Side-chain swaps in an antibody against Gar1

The target is archaeal Gar1, a protein of the H/ACA RNA-protein complex, and the binder is an antibody Fv.

Target sequence: MQRLGRISNISPSGNAIVKAENPPKIGSEVVDENLVVIGKVFDIIGPVSAPYAVIKPTVKEPAKMVNKPVYLLLPKTKRSRRDNE

Starting antibody: VH: EVQLVQSGAEVKKPGASVKVSCKASGYSINDDFIHWVRQAPGQGLEWIGGIVPIYNLKKYRQKFQGRVTMTADTSTSTVYMELSSLRSEDTAVYYCAREPITEEDEGTILTIDVWGQGTLVTVSS VL: DVQVTQSPSSLSASVGDRVTITCRSSQSLEDDNGVNTLSWYLHKPGKAPQLLIYEADFRASGVPDRFSGSGSGTDFTLTISSLQPEDFATYYCMQDRLLPYTFGQGTKVEIK

Structure prediction before any mutation:
């Protein structure tokens, strides 16, 4: 688990936008302060030195999350293969 | 090797509180998800809640909400669980357990993998 | 909450027998990557629980080959291929797909 950053706004398409404090991977699950899954990293946009994560929400009212810190679930993607990599 | 060492057994009266400690031996647990699980006599394992010390994130099972508080002292790699308003049905062995959440190498198991030795809490009048 | 139910609640078997314990979840434990988020634990009186199987079918380090896990989605099985005297214990499945994590009610295995 790693801090992603604070949700700055909701895009016109309904995605949550976060200025990334740590580089995310596309497909990573995102949790709130209560460890509730709120969405997944859908895209990474902006300059390489200051990337933004685009979070596709799985919650009904993502606007309630604006200005709240969110966290990446390391390593849900890695949990799919653990056989002696 | 990761070891979790818990505080000793406690005897309490109904209405009192108990605070159980869980310390990582020779390892930092700050980036782990530390869980608390109990077993009452003749009963199965019951998840109470957990804490992620590095971010001070907490989740409690609903039935314990309002009676349980989990804290961490990151400088000592120690987590605490405090259960208040004790009742006789709170008599149980209380376990802390860790779930790795950091970047893995080969052999990292991404579930609850290491358990403390348990702390018997007895609530009697 | 995700409910997890074990069967049977107890059993007796002889040394060398094949033992099968089942675990059923109220909803799929398969995550978006196809990982089945179910673990099996061995618990003996006076000892900490011990991880046997994780991700439904991976054996934890140091766990003997006679222990195997199988299943997917909602239905899971722990098999002990040849029961040994040290295997008498209570066995639990646990789901870690969603908080709160939940355990099966346990299966007590007694050796005849």
């Amino acid at each position: 688990m790693q801090r992603l950053g604070r949700i700055s706004n909701i895009s016109p398409s309904g995605n949550a936008i976060v200025k990334a404090e740590n580089p995310p991977k596309i497909g990573s699950e995102v949790v709130d302060e209560n460890l509730v899954v709120i969405g997944k990293v859908f895209d990474i946009i902006g300059p390489v030195s200051a990337p933004y994560a685009v979070i596709k929400p799985t919650v009904k009212e993502p606007a309630k999350m604006v200005n709240k810190p969110v966290y990446l679930l390391l390593p849900k993607t890695k949990r799919s293969r653990r056989d002696n990599e | 090797e990761v070891q979790l060492v818990q505080s000793g057994a406690e005897v309490k009266k109904p209405g009192a509180s108990v605070k159980v400690s869980c310390k990582a031996s020779g390892y930092s647990i700050n980036d782990d998800f530390i869980h608390w699980v109990r077993q009452a006599p003749g009963q199965g394992l019951e998840w109470i809640g957990g804490i992620v010390p590095i971010y001070n994130l907490k989740k409690y099972r609903q039935k314990f909400q309002g009676r349980v508080t989990m804290t961490a002292d990151t400088s000592t790699s120690t987590v605490y669980m405090e259960l208040s308003s004790l009742r006789s049905e709170d008599t149980a062995v209380y376990y802390c357990a860790r779930e790795p959440i950091t970047e893995e190498d080969e052999g990292t198991i991404l579930t609850i993998d290491v358990w403390g030795q348990g702390t018997l809490v007895t609530v009697s009048s | 909450d995700v409910q997890v139910t074990q069967s049977p609640s107890s059993l007796s078997a002889s040394v060398g027998d094949r033992v099968t314990i089942t675990c059923r979840s109220s909803q799929s434990l398969e995550d978006d990557n196809g990982v089945n988020t179910l673990s099996w634990y061995l618990h003996k009186p006076g000892k900490a629980p011990q991880l046997l199987i994780y991700e439904a079918d991976f054996r934890a380090s140091g766990v003997p080959d006679r222990f195997s896990g199988s299943g997917s989605g909602t239905d899971f099985t722990l098999t002990i291929s040849s029961l040994q005297p040290e295997d008498f214990a209570t066995y639990y499945c646990m789901q870690d797909r969603l908080l709160p994590y939940t355990f099966g009610q346990g299966t007590k295995v007694e050796i005849k």

The site takes in the target's first residues, Met1 to Arg3, a loop around Leu35, strand residues including Glu29, Lys40 and Tyr71, and the tail from Leu74 onward. Numbering runs sequentially along each chain and follows no antibody scheme.

All structures and binding changes here come from a model's assessment of each interface, not from measurement. Each mutant is compared with the parent sequence, the best design up to that point.

What happens when heavy-chain I109R puts a positive charge in CDR-H3?

Prediction: The swap is expected to weaken binding. Ile109 has no consistent contact with the target, and the mutant cannot be placed reliably, so contacts do not explain the loss.

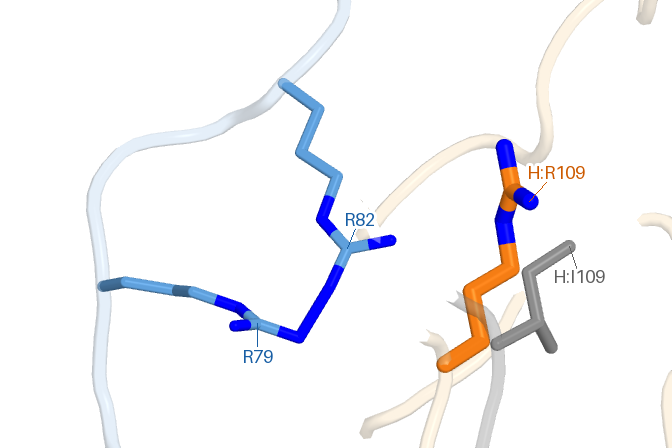
Heavy-chain I109R, with the old side chain in gray, the new one in orange, and target Arg79 and Arg82 in blue. Dashes in these pictures mark polar contacts in a single prediction; a bond that most other predictions lack is treated as absent in the text.

How does proline fare at the same position, in heavy-chain I109P?

Prediction: It too is predicted to be deleterious, again with an uncertain binding geometry. Since two very different replacements fare worse, isoleucine may help to shape the loop.

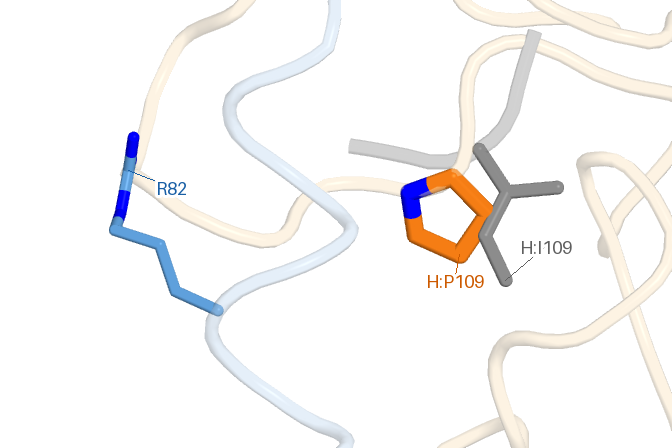
Heavy-chain I109P, shown with target Arg82.

What if heavy-chain Y55G removes a ring from CDR-H2?

Prediction: Binding is expected to weaken. Tyr55 rests against target Arg3 and Tyr71 and hydrogen-bonds to the Arg3 backbone. Glycine has no side chain for either job, which may be why the mutant finds no convincing fit.

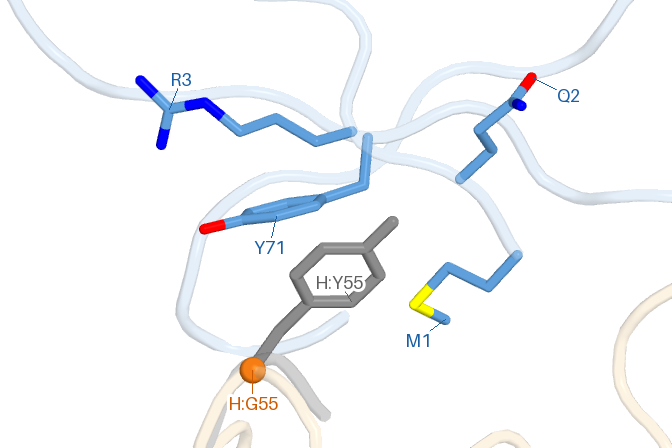
Heavy-chain Y55G overlaid on the parent's pose, with target Met1, Gln2, Arg3 and Tyr71.

What comes of removing two charges with heavy-chain K59M / light-chain D31G?

Prediction: The pair is predicted to be strongly deleterious. Heavy-chain Lys59 only grazes target Asn34, Leu35 and Val36, and light-chain Asp31 only grazes target Lys76. The mutant has no dependable placement, and such slight contacts neither explain the loss nor show which swap causes it.

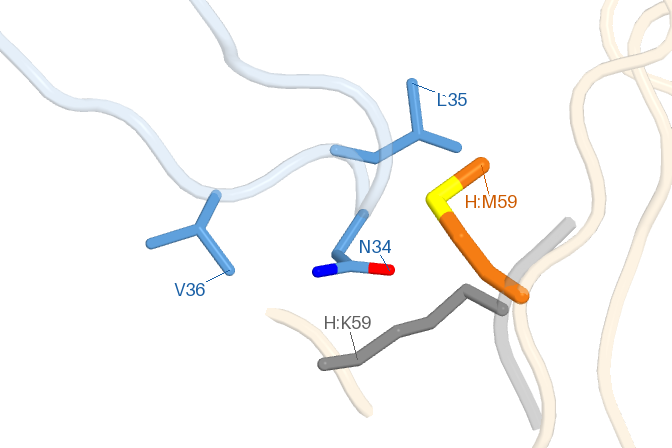
Heavy-chain K59M overlaid on the parent's pose, with target Asn34, Leu35 and Val36.

How does CDR-H3 take a larger side chain, in heavy-chain I101W?

Prediction: Modelled binding weakens. Ile101 lies against target Met1, and their backbones share a hydrogen bond. Tryptophan's bulk may disturb this close pairing, though the mutant's structure is too uncertain to tell.

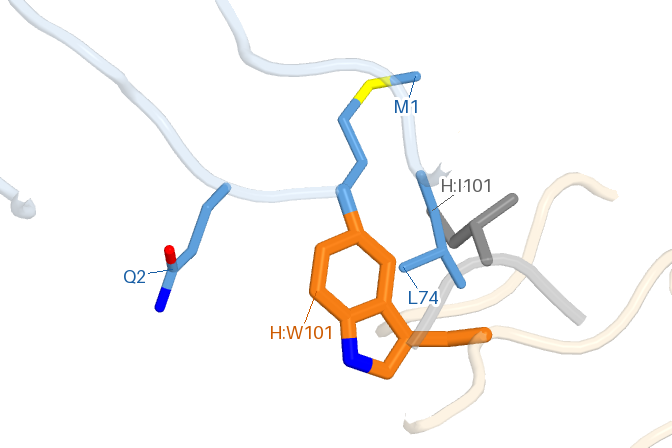
Heavy-chain I101W, with target Met1, Gln2 and Leu74.

What does light-chain F58D do in CDR-L2?

Prediction: It is predicted to strengthen binding greatly, and the mutant becomes the parent sequence. Phe58 sits against target Asp83, whereas Asp58 forms a salt bridge with target Lys78. That lysine also gains a salt bridge with light-chain Asp57 and a backbone hydrogen bond with light-chain Glu55. An acidic loop seems to suit this largely basic tail.

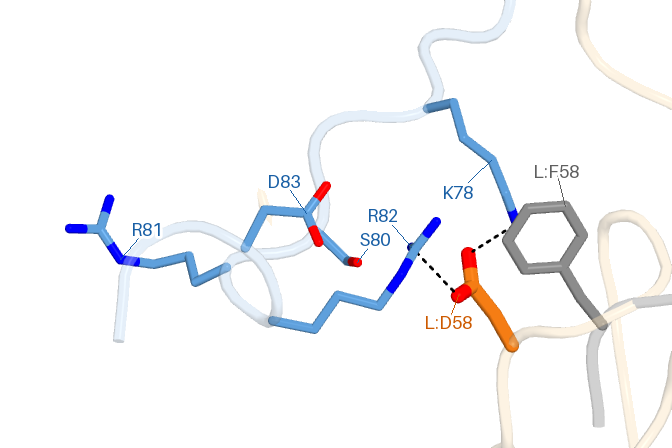
Light-chain F58D, with target Lys78 and Ser80 to Asp83.

What if light-chain T37V/D57I makes two polar positions hydrophobic?

Prediction: Binding is expected to weaken sharply. Thr37 contacts target Lys76 and Asp57 pairs with target Lys78, while the mutant cannot be positioned with confidence. Losing the salt bridge is a plausible cause, but the swaps are not tested separately.

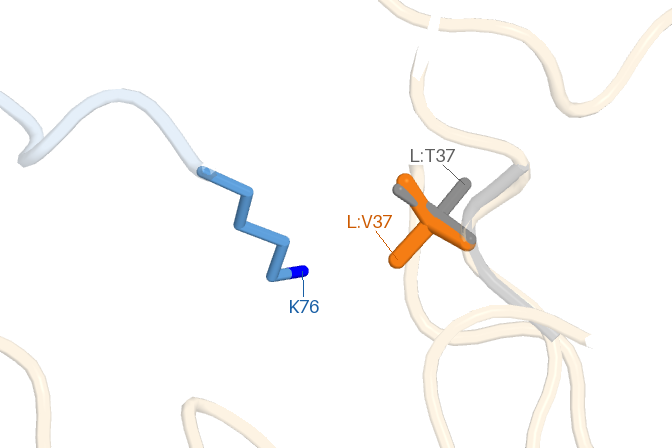
Light-chain T37V overlaid on the parent's pose, with target Lys76.

What follows from heavy-chain G107D / light-chain T37S?

Prediction: The pair is predicted to be highly beneficial, and both swaps are kept. Heavy-chain Gly107 has no lasting contact, but Asp107 makes a salt bridge with target Arg82. Light-chain Ser37 hydrogen-bonds to target Lys76, where threonine simply packs. Either new polar link to the tail could account for the gain, or both.

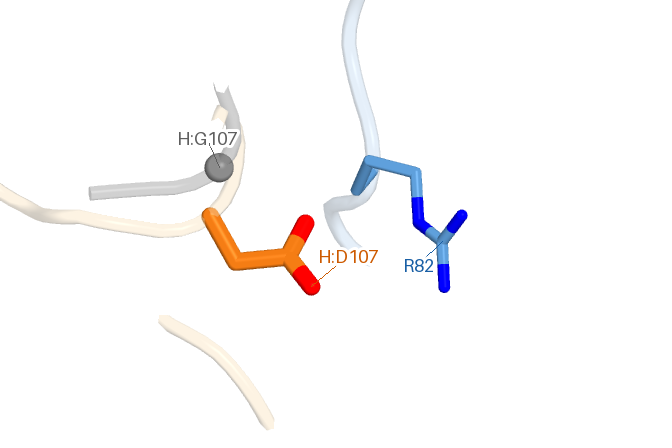
Heavy-chain G107D, shown with target Arg82.

How about removing one ring and adding another, with heavy-chain F33M / light-chain E55Y?

Prediction: Computed binding strengthens, and both swaps join the parent sequence. Heavy-chain Met33 in CDR-H1 packs against target Leu35, as phenylalanine does. Light-chain Tyr55 gives up glutamate's salt bridge with target Lys78, keeps the backbone hydrogen bond, and lies against Lys76 and Lys78, whose long carbon chains may suit a ring.

Elsewhere, heavy-chain Val52 now meets target Leu35, and light-chain Asp96 gains a backbone hydrogen bond with target Lys76 as heavy-chain Leu110 loses one. Neither swap can take the credit alone.

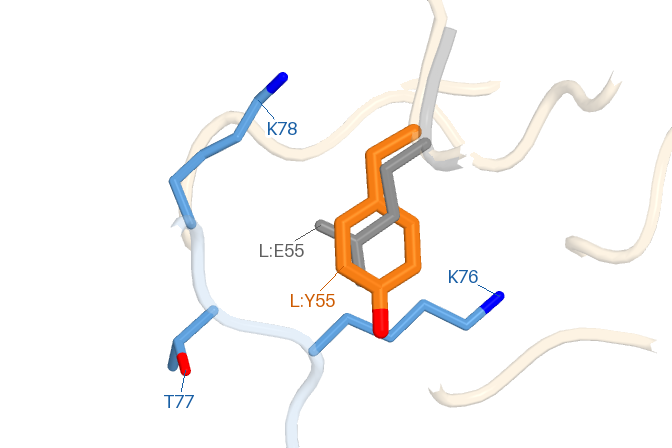
Light-chain E55Y, with target Lys76, Thr77 and Lys78.

What do two glutamates, light-chain S37E/D57E, do beside these lysines?

Prediction: They are predicted to be deleterious. Glu37 replaces serine's hydrogen bond to target Lys76 with packing and a salt bridge, and Glu57 keeps the bridge to target Lys78. Heavy-chain Glu106 and Leu110 gain backbone hydrogen bonds to the tail. However, light-chain Asn33 and Tyr55 lose their hydrogen bonds, and light-chain Asp58 its salt bridge. The longer side chains may displace the tail from its existing partners.

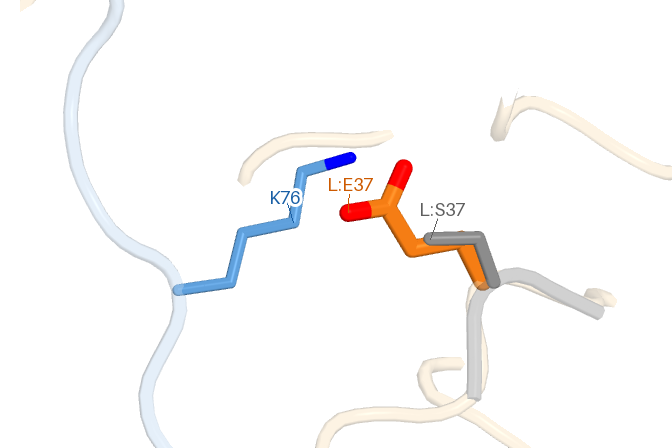
Light-chain S37E, shown with target Lys76.

What happens when heavy-chain D107Y trades an acid for a ring?

Prediction: The swap is expected to be neutral, and Asp107 stays. In the current parent sequence its salt bridge is with target Arg79, while tyrosine finds no regular partner. This bridge therefore appears dispensable.

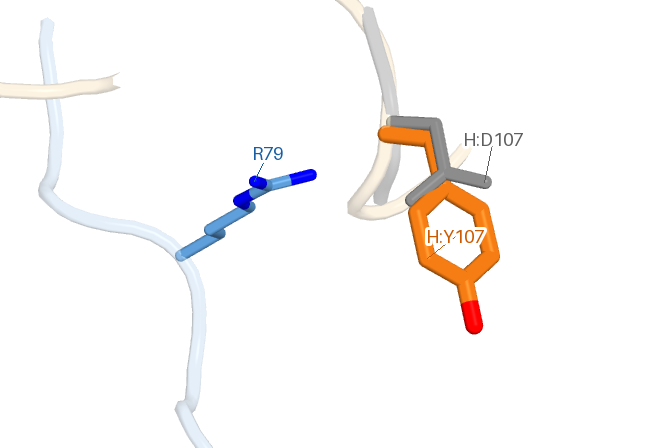
Heavy-chain D107Y, shown with target Arg79.

How does a polar ring fare in CDR-H2, with heavy-chain L57H?

Prediction: It is predicted to weaken binding. Like leucine, histidine contacts target Glu33, Leu35 and Tyr71, and it adds a hydrogen bond to Tyr71. The contacts alone do not explain the loss, but burying a polar group here may cost more than the bond repays.

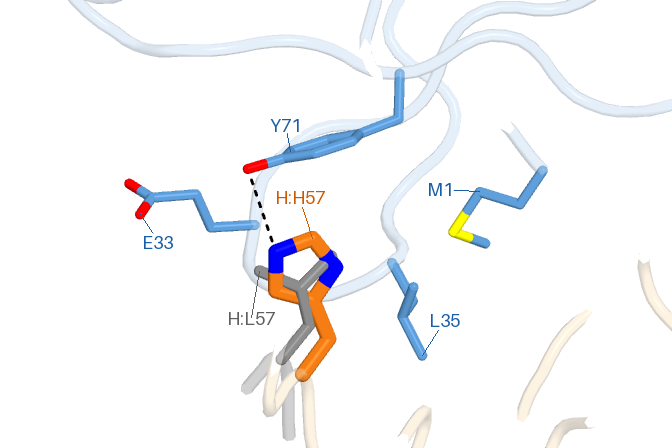
Heavy-chain L57H, with target Met1, Glu33, Leu35 and Tyr71.

What if light-chain D32S removes a charge from CDR-L1?

Prediction: Modelled binding is about the same, and the parent sequence stands. Asp32 forms a salt bridge with target Lys40, which serine only brushes. Ion pairs often contribute little when water competes for both charges, as may happen here.

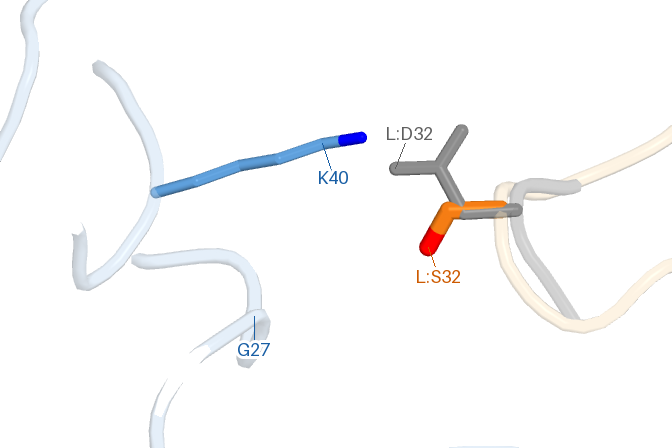
Light-chain D32S, with target Gly27 and Lys40.

What is the effect of heavy-chain T102V/L110F in CDR-H3?

Prediction: The pair is predicted to be neutral and is not kept. Threonine and valine both skim target Met1 and Leu74. Phe110 retains leucine's contacts with target Leu74 and Lys76 and adds Pro75, with no evident net benefit.

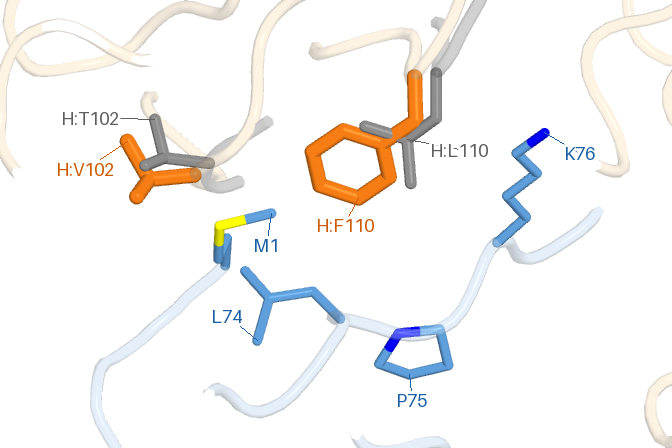
Heavy-chain T102V/L110F, with target Met1, Leu74, Pro75 and Lys76.

And heavy-chain E103D/E106G, in the same loop?

Prediction: Little change in binding is expected, and neither swap is retained. Either acid at position 103 just reaches target Leu74, and Gly106 loses only glutamate's glancing contact with target Arg79. Both positions appear peripheral.

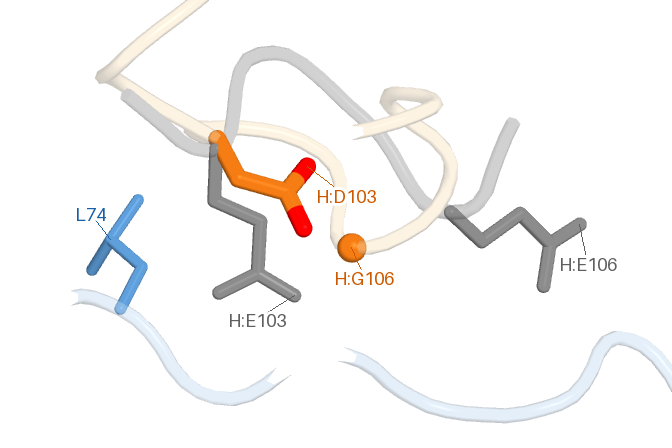
Heavy-chain E103D/E106G, shown with target Leu74.

How does CDR-H2 respond to heavy-chain Y55L/K59W?

Prediction: The mutant is predicted to bind far more weakly, and its placement is unreliable. In the parent sequence, Tyr55 packs against target Met1, Gln2, Arg3 and Tyr71, and Lys59 against target Leu35. Leucine lacks tyrosine's ring and its hydrogen-bonding hydroxyl. The result agrees with Y55G, although the bulky Trp59 may also contribute.

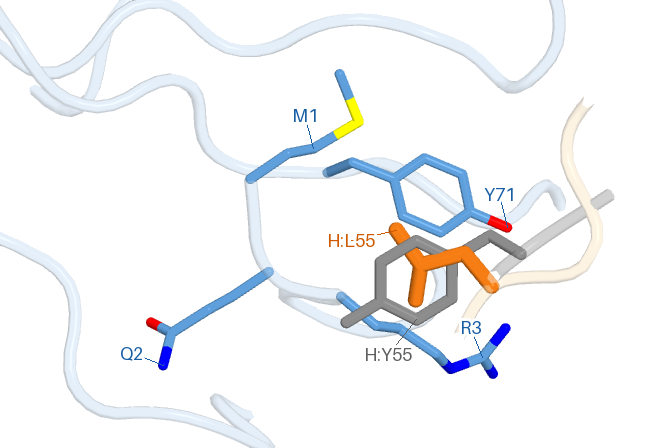
Heavy-chain Y55L overlaid on the parent's pose, with target Met1, Gln2, Arg3 and Tyr71.

What if heavy-chain T102G removes a side chain from CDR-H3?

Prediction: The computed effect is neutral, so Thr102 stays. Glycine, like threonine and valine, makes only faint contact with target Met1 and Leu74, suggesting that this side chain matters little.

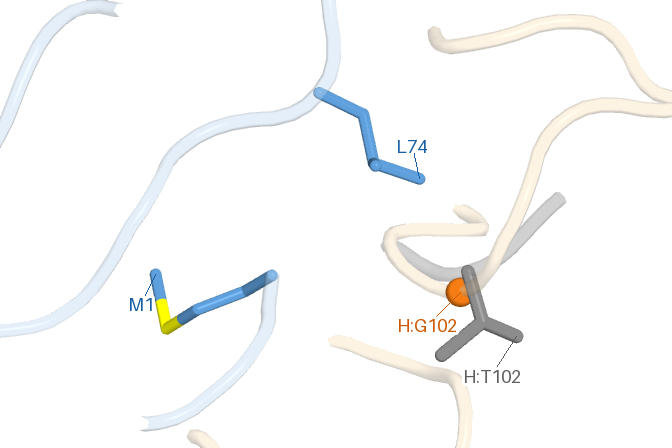
Heavy-chain T102G, with target Met1 and Leu74.

The best-ranked design carries heavy-chain F33M/G107D and light-chain T37S/E55Y/F58D. It is predicted to bind far more strongly than the starting antibody, with a confidently modelled interface.

Final antibody: VH: EVQLVQSGAEVKKPGASVKVSCKASGYSINDDMIHWVRQAPGQGLEWIGGIVPIYNLKKYRQKFQGRVTMTADTSTSTVYMELSSLRSEDTAVYYCAREPITEEDEDTILTIDVWGQGTLVTVSS VL: DVQVTQSPSSLSASVGDRVTITCRSSQSLEDDNGVNSLSWYLHKPGKAPQLLIYYADDRASGVPDRFSGSGSGTDFTLTISSLQPEDFATYYCMQDRLLPYTFGQGTKVEIK

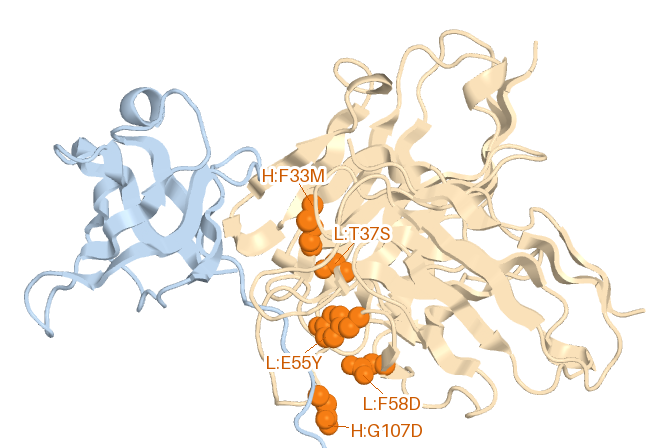
The final complex, with the target in pale blue, the antibody in pale orange, and side chains that differ from the start as orange spheres.

What, then, does Gar1 want from a binder? At the tail, the predictions favor short acidic and polar side chains around two lysines. Light-chain Asp57 and Asp58 pair with target Lys78, light-chain Asn33, Ser37 and Asp96 hold target Lys76, and the ring of light-chain Tyr55 lies against both. Asp58 has the clearest support, since its gain comes from a single swap.

On the folded body of the target, they favor hydrophobic packing around Leu35, supplied by heavy-chain Met33, Val52 and Leu57 and light-chain Leu99. At the target's amino terminus they favor the hydrogen-bonding ring of heavy-chain Tyr55 and the moderate bulk of heavy-chain Ile101. The salt bridges of heavy-chain Asp107 and light-chain Asp32 appear optional, and heavy-chain positions 102, 103, 106 and 110 tolerate the swaps tried.

The predictions argue against replacing heavy-chain Tyr55 or Ile109, and against tryptophan at heavy-chain position 101 or histidine at heavy-chain position 57. They also disfavor making light-chain positions 37 and 57 both hydrophobic, or lengthening both to glutamate, even though that charge complements the target.